The target is a DUF4911 domain-containing protein from Bacteria, and the chain modelled may be one domain of it. The binder is a nanobody of 122 residues, numbered sequentially along the chain.

Target sequence: MEKTKRFIMSREGIGFFKAILESYEEVALLTVLDGKRGDIQVIFPVCFEETVDGIIADMARFGIAFQEVADV

The site lies mainly on two helical stretches of the target. One supplies E12, G15, F16, A19, I20, E22 and S23, and the other T51, G54, I55, D58, M59, R61 and F62. Y24 and V27 sit in loops. The surface is largely greasy, with F16, A19, I20, I55 and F62 exposed to a partner, and it also carries charge at E12, E22, D58 and R61.

Starting binder sequence: QVQLQESGGGLVQAGGSLRLSCAVSGSFRGILIMDWYRQAPGKQRELVASLILDSNTKYADSVKGRFTITRDNAKNTVYLQMNSLKPEDTAVYYCHAIVLSASRGPRLVEYWGQGTQVTVSS

Predicted complex (target, then binder):
């Protein structure tokens, strides 16, 4: 079973997120919905939810700007 | 565990140049950010230059046009080329890195070097 999270994230933040996800096989898939707005979607198996949440928390701790958004 | 080893500091006359190096060793999956900070006596530590994901560079206004940060991925080493040095550049320069941990699960971990002294005489 998979879950989805959606974010508004800076271009720099998207780059960080991609680099992290690519370093760890099959944790999540990042899709850019609207590059100009920084609108992205992250899809991951439920068993990786804690991992994905940890990555997001680490990015916030190091000052990478983003906002998680509800479905629109 | 990761270690940052700085080198290249020293005494130089105003108008001169130095190249600082910081070698990253140990166990990690990747390096996301490599920075140089500096701290002059009685002042707060300040960011000098940042290299983000091997391509995005940022510089303090006081060093723009004079300092250049570069990276050698094969050696996991970052360089700070410092040209047209001024007495106000005198400080201890610190290497700083944010890396992807080699341990369980994705984690971003921060590491600091021991610092290298740069002294610019007039």
């Amino acid at each position: 079973m998979e879950k989805t999270k959606r974010f508004i994230m800076s271009r720099e933040g998207i780059g960080f997120f991609k680099a992290i996800l690519e370093s760890y096989e099959e944790v999540a898939l990042l899709t850019v919905l609207d590059g100009k707005r920084g609108d992205i979607q992250v899809i991951f198996p439920v068993c990786f939810e804690e991992t994905v949440d940890g990555i997001i928390a680490d990015m916030a701790r190091f000052g990478i700007a983003f906002q998680e958004v509800a479905d629109v | 565990q990761v270690q940052l080893q700085e080198s290249g500091g020293g005494l130089v006359q105003a108008g001169g140049s130095l190249r600082l190096s910081c070698a990253v060793s140990g166990s990690f999956r990747g390096i996301l950010i490599m920075d140089w900070y500096r701290q002059a006596p009685g002042k707060q530590r300040e960011l000098v230059a940042s290299l983000i994901l091997d391509s995005n560079t940022k510089y303090a206004d006081s060093v723009k046009g004079r300092f250049t940060i570069t990276r050698d991925n094969a050696k996991n080493t970052v360089y700070l080329q410092m040209n047209s040095l001024k007495p106000e550049d005198t400080a201890v320069y610190y290497c700083h890195a944010i890396v992807l941990s080699a341990s369980r699960g994705p984690r971003l971990v921060e590491y600091w070097g021991q610092g290298t002294q740069v002294t610019v005489s007039s």

All structures and binding outcomes described here were computed, not measured, and whether any of these designs really binds is unknown. The starting design had no reliably predicted placement on the target, so its contacts could not be read. It served as the first reference.

### Variant 1: L32M + L53H

L32M fell in CDR1 of the binder and L53H in CDR2. Together they outperformed the reference in silico, and the pair was carried forward. No trustworthy contacts existed beforehand for comparison. In the variant, M32 packed against the target's F16, A19 and I20, and H53 against A19. Methionine's long, nonpolar side chain plausibly suits that greasy patch, but the two substitutions were not separated, so neither can take the credit.

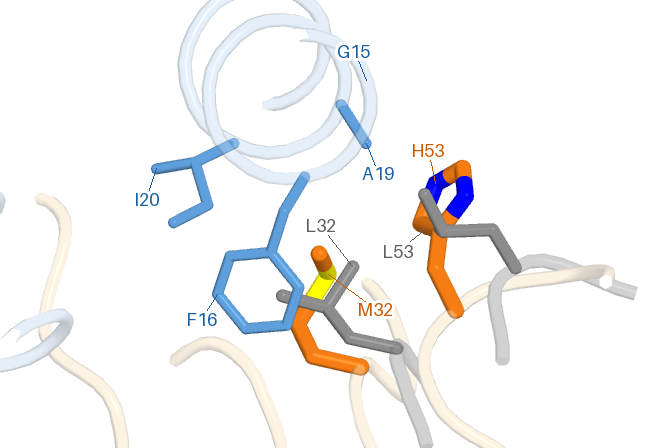
Close-up of L32M + L53H in the binder, with old side chains in gray, new ones in orange, and target residues G15, F16, A19 and I20 in blue. Throughout, dashed lines are the polar contacts of just the one model drawn; the description keeps to bonds found in a majority of the models.

### Variant 2: L100F

This single substitution was in CDR3. Predicted affinity fell by a large margin, and the reference stayed as it was. L100 had packed on the target's I20 and Y24; with F100, the model no longer gave a dependable placement. Phenylalanine is just as nonpolar as leucine but bulkier, so size is the likelier problem, though this is an inference.

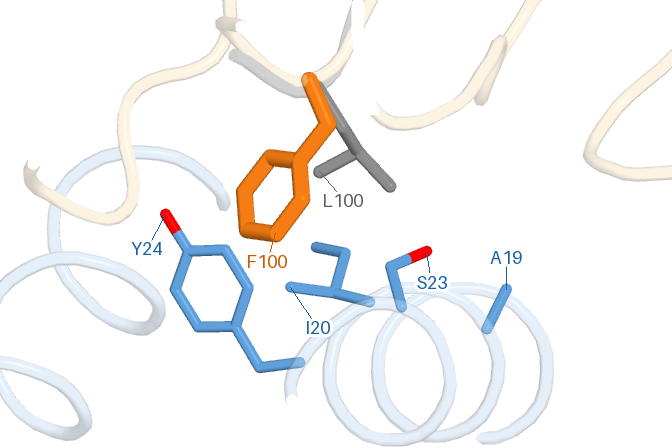
Close-up of L100F in the binder, with target residues A19, I20, S23 and Y24.

### Variant 3: R29H + I33P

Both substitutions were in CDR1. The variant was expected to reduce affinity strongly, and it was not kept. In the reference, the R29 side chain hydrogen-bonded to the backbone of the target's S23 and packed on Y24, while I33 packed on F16. Neither new residue had a dependable pose. Proline restricts the backbone and histidine is shorter than arginine; either change could have contributed, and the pair does not show which mattered more.

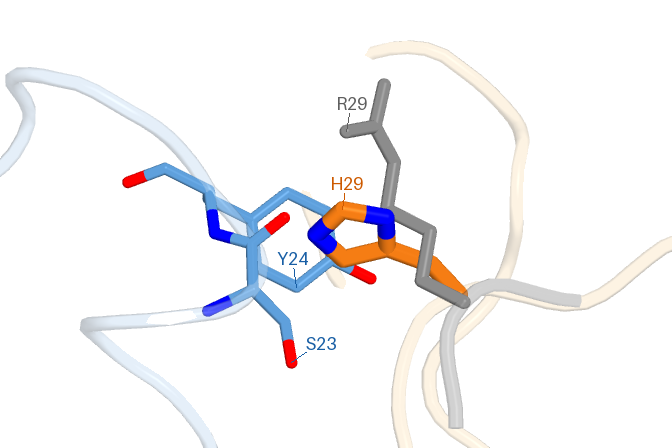
Close-up of R29H in the binder, the variant laid onto the earlier design's pose, with target residues S23 and Y24.

### Variant 4: I52L + R107D

I52L was in CDR2 and R107D in CDR3. The variant underperformed the reference in silico, by a plain margin, and was set aside. I52 had packed on the target's F16, and R107 had packed on D58 and formed a salt bridge with it. Neither contact could be read with confidence afterwards. An aspartate at 107 would bring negative charge towards the negative D58, which probably hurt, but the share due to I52L is unknown.

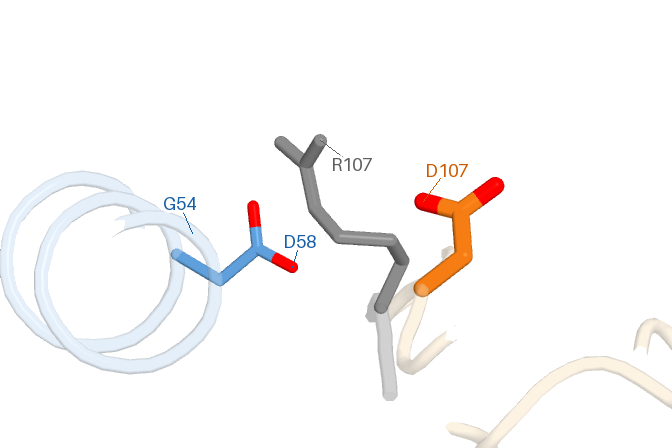
Close-up of R107D in the binder, with target residues G54 and D58.

### Variant 5: G30R

This substitution was in CDR1, on its own. Predicted affinity rose, and G30R joined the reference. G30 had made no steady contact with the target, whereas R30 packed on A19. Glycine has no side chain to offer, so the gain may simply reflect the added surface that arginine brings to the helix.

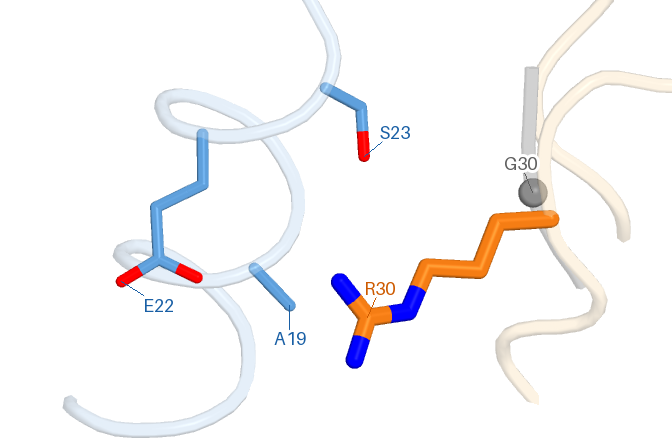
Close-up of G30R in the binder, with target residues A19, E22 and S23.

### Variant 6: G105S

G105 sat in CDR3. Changing it to serine left predicted affinity about level, and the reference was retained. The glycine had only grazed the target's Y24, and S105 only grazed T51. Elsewhere, the backbone of L108 gained a hydrogen bond to R61 while E110 lost its salt bridge with that same residue. One plausible reading is that these small exchanges roughly cancelled.

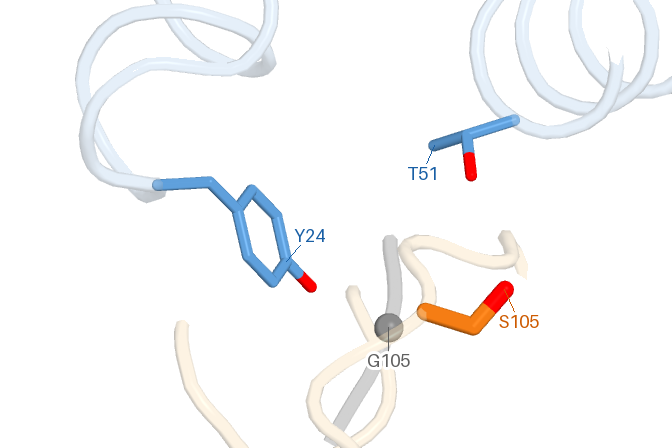
Close-up of G105S in the binder, with target residues Y24 and T51.

### Variant 7: L100K + R107K

Both positions were in CDR3. The pair was expected to hurt binding badly, and the reference did not change. L100 had packed on the target's I20 and Y24, while R107 had made only slight contact with Y24 and D58. No reliable pose remained for either lysine. A charged side chain is a poor match for the nonpolar I20, which makes L100K a reasonable suspect, but R107K came with it and the two cannot be told apart.

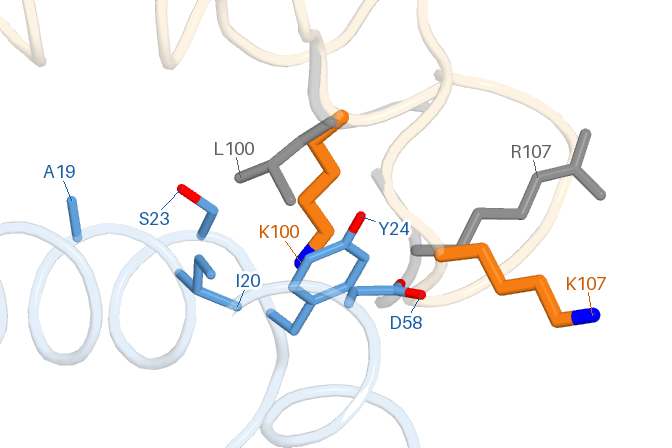
Close-up of L100K + R107K in the binder, the variant laid onto the earlier design's pose, with target residues A19, I20, S23, Y24 and D58.

### Variant 8: L100V

Position 100 in CDR3 was changed again, this time alone. The variant outperformed the reference in silico and replaced it. V100 kept the same partners that L100 had, I20 and Y24. Nearby, the backbone of A102 gained a hydrogen bond to Y24, and R107 packed on G54. Valine is nonpolar like leucine but smaller, which may have let the loop settle more closely.

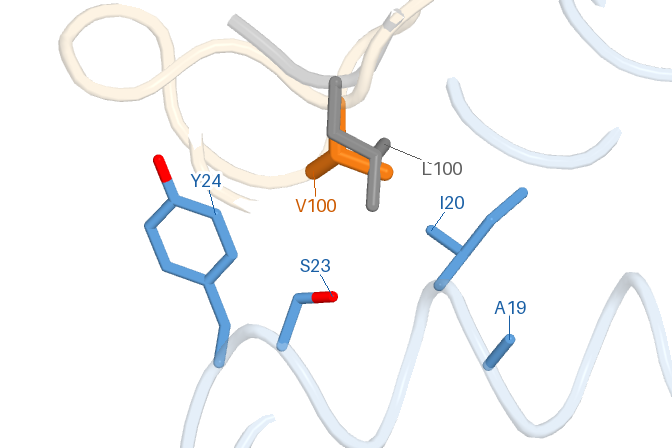
Close-up of L100V in the binder, with target residues A19, I20, S23 and Y24.

### Variant 9: I98G

This was a single substitution in CDR3. Predicted affinity decreased sharply, and the reference stood. I98 had packed on the target's F62, which G98 scarcely reached. V100 and L108 also lost their packing on I20, and A102 its backbone hydrogen bond to Y24. New contacts appeared from I33 to F62, from I52 to I64 and from K58 to the backbone of G63, evidently without making up the difference. The likely reason is that glycine removed the nonpolar side chain facing F62.

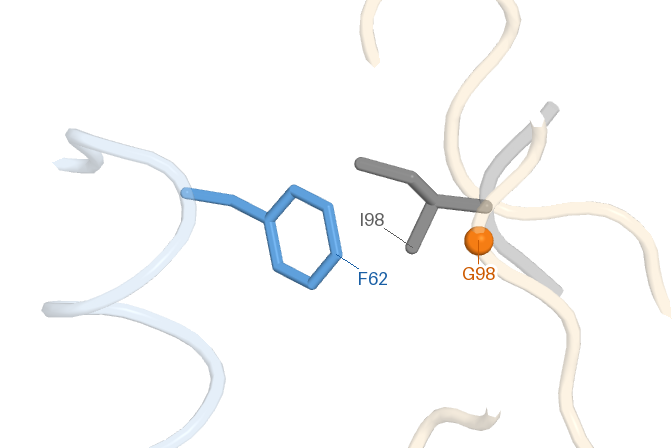
Close-up of I98G in the binder, with target residue F62.

### Variant 10: I52S + L108H

I52S was in CDR2 and L108H in CDR3. The variant was expected to reduce affinity by a wide margin, and it was not adopted. I52 had packed on the target's F16, and S52 made no steady contact. L108 had packed on F16, I20, D58 and F62; H108 lost F16, picked up I55, kept its backbone hydrogen bond to D58 and added one from its side chain. Both substitutions put a more polar group where a nonpolar one had met F16, a plausible shared cause, though their effects were not isolated.

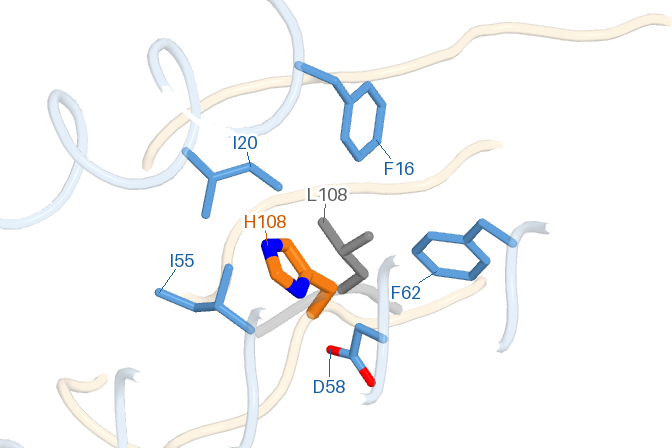
Close-up of L108H in the binder, with target residues F16, I20, I55, D58 and F62.

### Variant 11: S103I + R107K

Both substitutions were in CDR3. In silico the variant underperformed the reference heavily, and it was dropped. Residue 103 only brushed the target's Y24 before and after. R107 had packed on G54 and held a salt bridge with D58, while K107 made only slight contact with D58. Lysine keeps the positive charge, so charge alone seems not to have been enough to preserve that contact. An effect of S103I cannot be excluded.

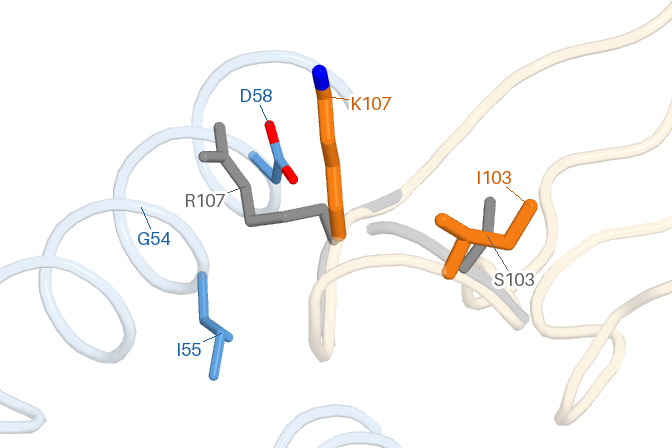
Close-up of S103I + R107K in the binder, with target residues G54, I55 and D58.

### Variant 12: I98V

Position 98 in CDR3 was changed to valine, with nothing else altered. This was expected to enhance affinity, and the variant became the reference. V98 packed on the target's F62, just as I98 had. Valine is slightly smaller and equally nonpolar, so a better fit is possible, but the contacts themselves do not explain the gain.

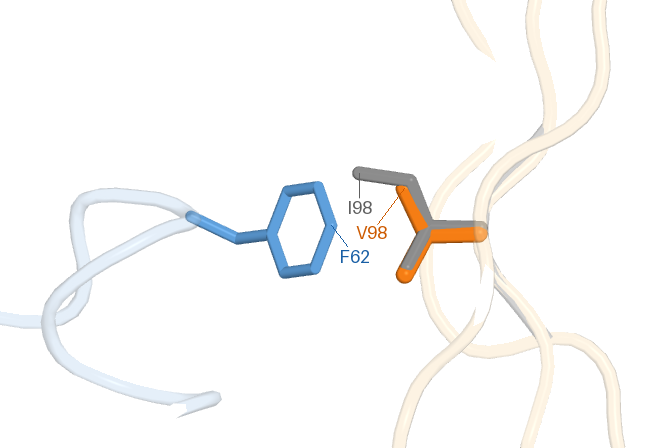
Close-up of I98V in the binder, with target residue F62.

### Variant 13: M32I + V100L

M32I was in CDR1 and V100L in CDR3. Predicted affinity fell far below that of the reference, which was kept. I32 still packed on the target's F16 and A19 but lost I20, while L100 held the same I20 and Y24 contacts as V100. R29 exchanged its hydrogen bond to the backbone of S23 for one to Y24, S101 lost a backbone hydrogen bond to Y24, and R107 lost its packing on G54. R30 gained a salt bridge with E22, and I33 packed on F62. The lost contacts may explain the drop, but not which substitution caused it.

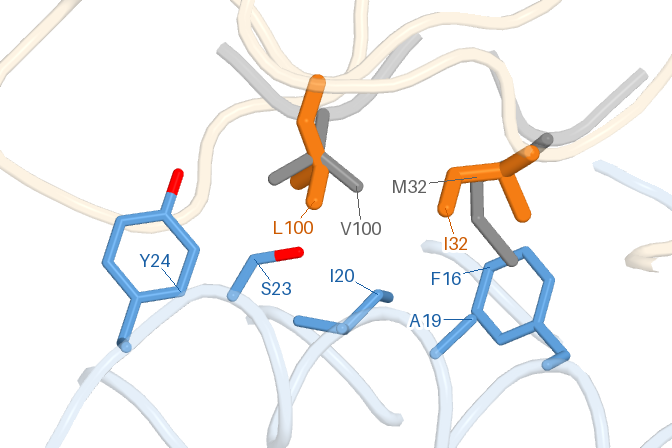
Close-up of M32I + V100L in the binder, with target residues F16, A19, I20, S23 and Y24.

### Variant 14: R30K + H53L

R30K was in CDR1 and H53L in CDR2. Predicted affinity was essentially unchanged, and the reference was retained. K30 packed on the target's A19 as R30 had, while the contact at 53 moved from F16 to A19. Lysine is also long and positively charged, which may be why it stood in for arginine here. Opposing effects from the two substitutions remain possible.

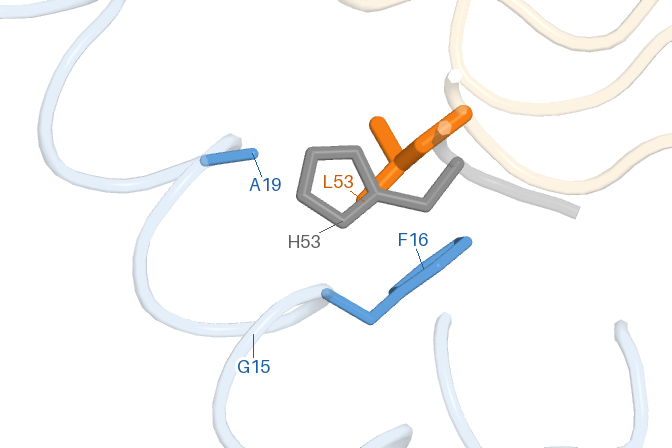
Close-up of H53L in the binder, with target residues G15, F16 and A19.

### Variant 15: R29N

This was a single substitution in CDR1. It was expected to hurt binding, by a plain margin, and R29 stayed. The arginine side chain had hydrogen-bonded to the backbone of the target's S23 and packed on Y24. N29 still packed on Y24 but hydrogen-bonded to Y24 instead of S23. Asparagine is shorter and uncharged, so it probably could not replace all that arginine offered.

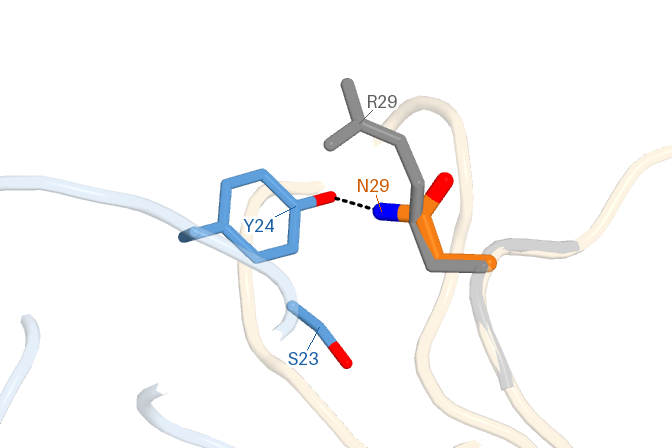
Close-up of R29N in the binder, with target residues S23 and Y24.

### Variant 16: R29H + I33P

The CDR1 pair from variant 3 was made again, now on a reference that also carried R30, V98 and V100. Predicted affinity again dropped by a large amount, and the reference held. The same contacts were at stake: R29 with the target's S23 backbone and Y24, and I33 with F16. Neither replacement had a dependable pose. The later substitutions evidently did not make the pair tolerable, and the two changes remained unseparated.

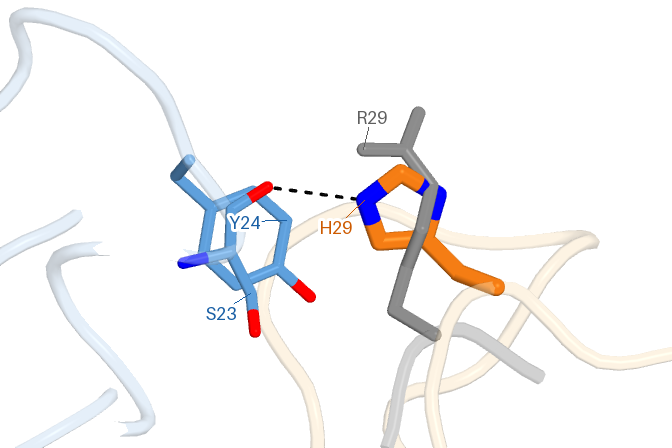
Close-up of R29H in the binder, with target residues S23 and Y24.

### Variant 17: M32I + A102R

M32I was in CDR1 and A102R in CDR3. The variant underperformed the reference by a large margin in silico and was not kept. I32 held on to F16, A19 and I20 of the target, so contacts at 32 do not explain the result. A102 had only skimmed Y24, and R102 found no steady partner. Around it, S101 and G105 lost backbone hydrogen bonds to Y24, and P106 its packing there. R29 and R30 gained packing on S23, and R30 a salt bridge with E22. A bulky, charged residue at 102 may have disturbed the loop, though M32I was changed too.

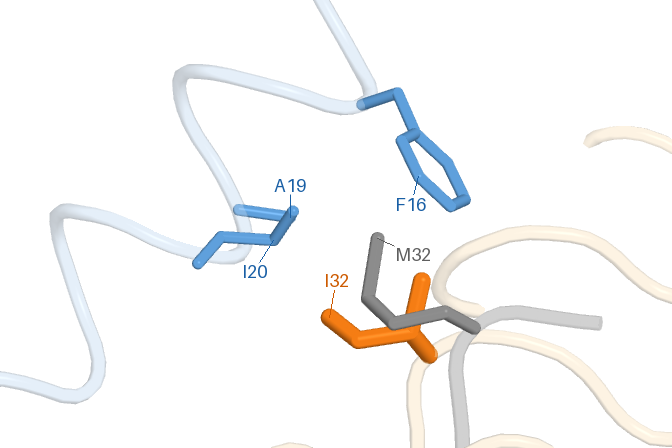
Close-up of M32I in the binder, with target residues F16, A19 and I20.

### Final design

The best design overall was the reference set by variant 12, carrying L32M, L53H, G30R, L100V and I98V. It was predicted to be far better than the starting design, with a confidently modelled interface.

Final binder sequence: QVQLQESGGGLVQAGGSLRLSCAVSGSFRRIMIMDWYRQAPGKQRELVASLIHDSNTKYADSVKGRFTITRDNAKNTVYLQMNSLKPEDTAVYYCHAVVVSASRGPRLVEYWGQGTQVTVSS

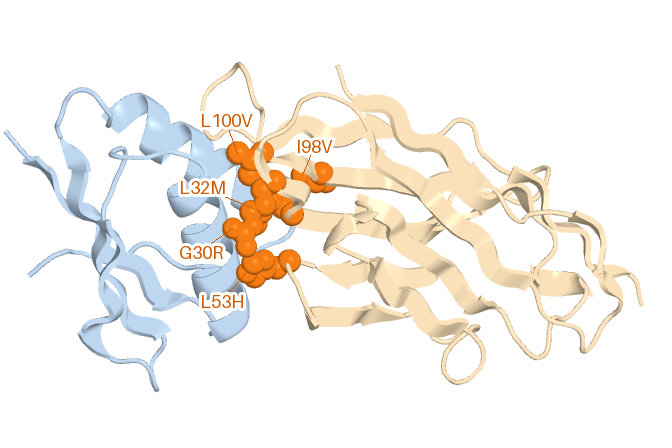
The whole final complex, with the target in pale blue, the binder in pale orange, and the side chains that differ from the start as orange spheres.

### What this target wants from a binder

The predictions favor a nonpolar core. M32, I33, I52 and L108 on the binder meet the target's F16, with M32 and L108 also reaching I20. Position 98 needs a nonpolar side chain against F62: valine was favored over isoleucine, and glycine was strongly disfavored. Position 100 favors valine against I20 and Y24; phenylalanine did much worse, and lysine and a return to leucine each appeared only in poor pairs.

Around that core, the predictions favor arginine at 29, where asparagine alone was worse, and a long, positively charged side chain at 30, where arginine clearly improved on glycine. Arginine at 107 packs on G54 and pairs with D58, and E110 pairs with R61. Aspartate and lysine at 107 both came in losing variants, but always with a second change.

Y24 is met largely by the CDR3 loop, including backbone hydrogen bonds from S101 and G105, so changes there call for caution, although serine at 105 was neutral. Other warnings are less certain because substitutions came together: isoleucine at 32, proline at 33, leucine or serine at 52, histidine at 108 and arginine at 102. Position 53 looks more forgiving, as histidine and leucine both found nonpolar partners.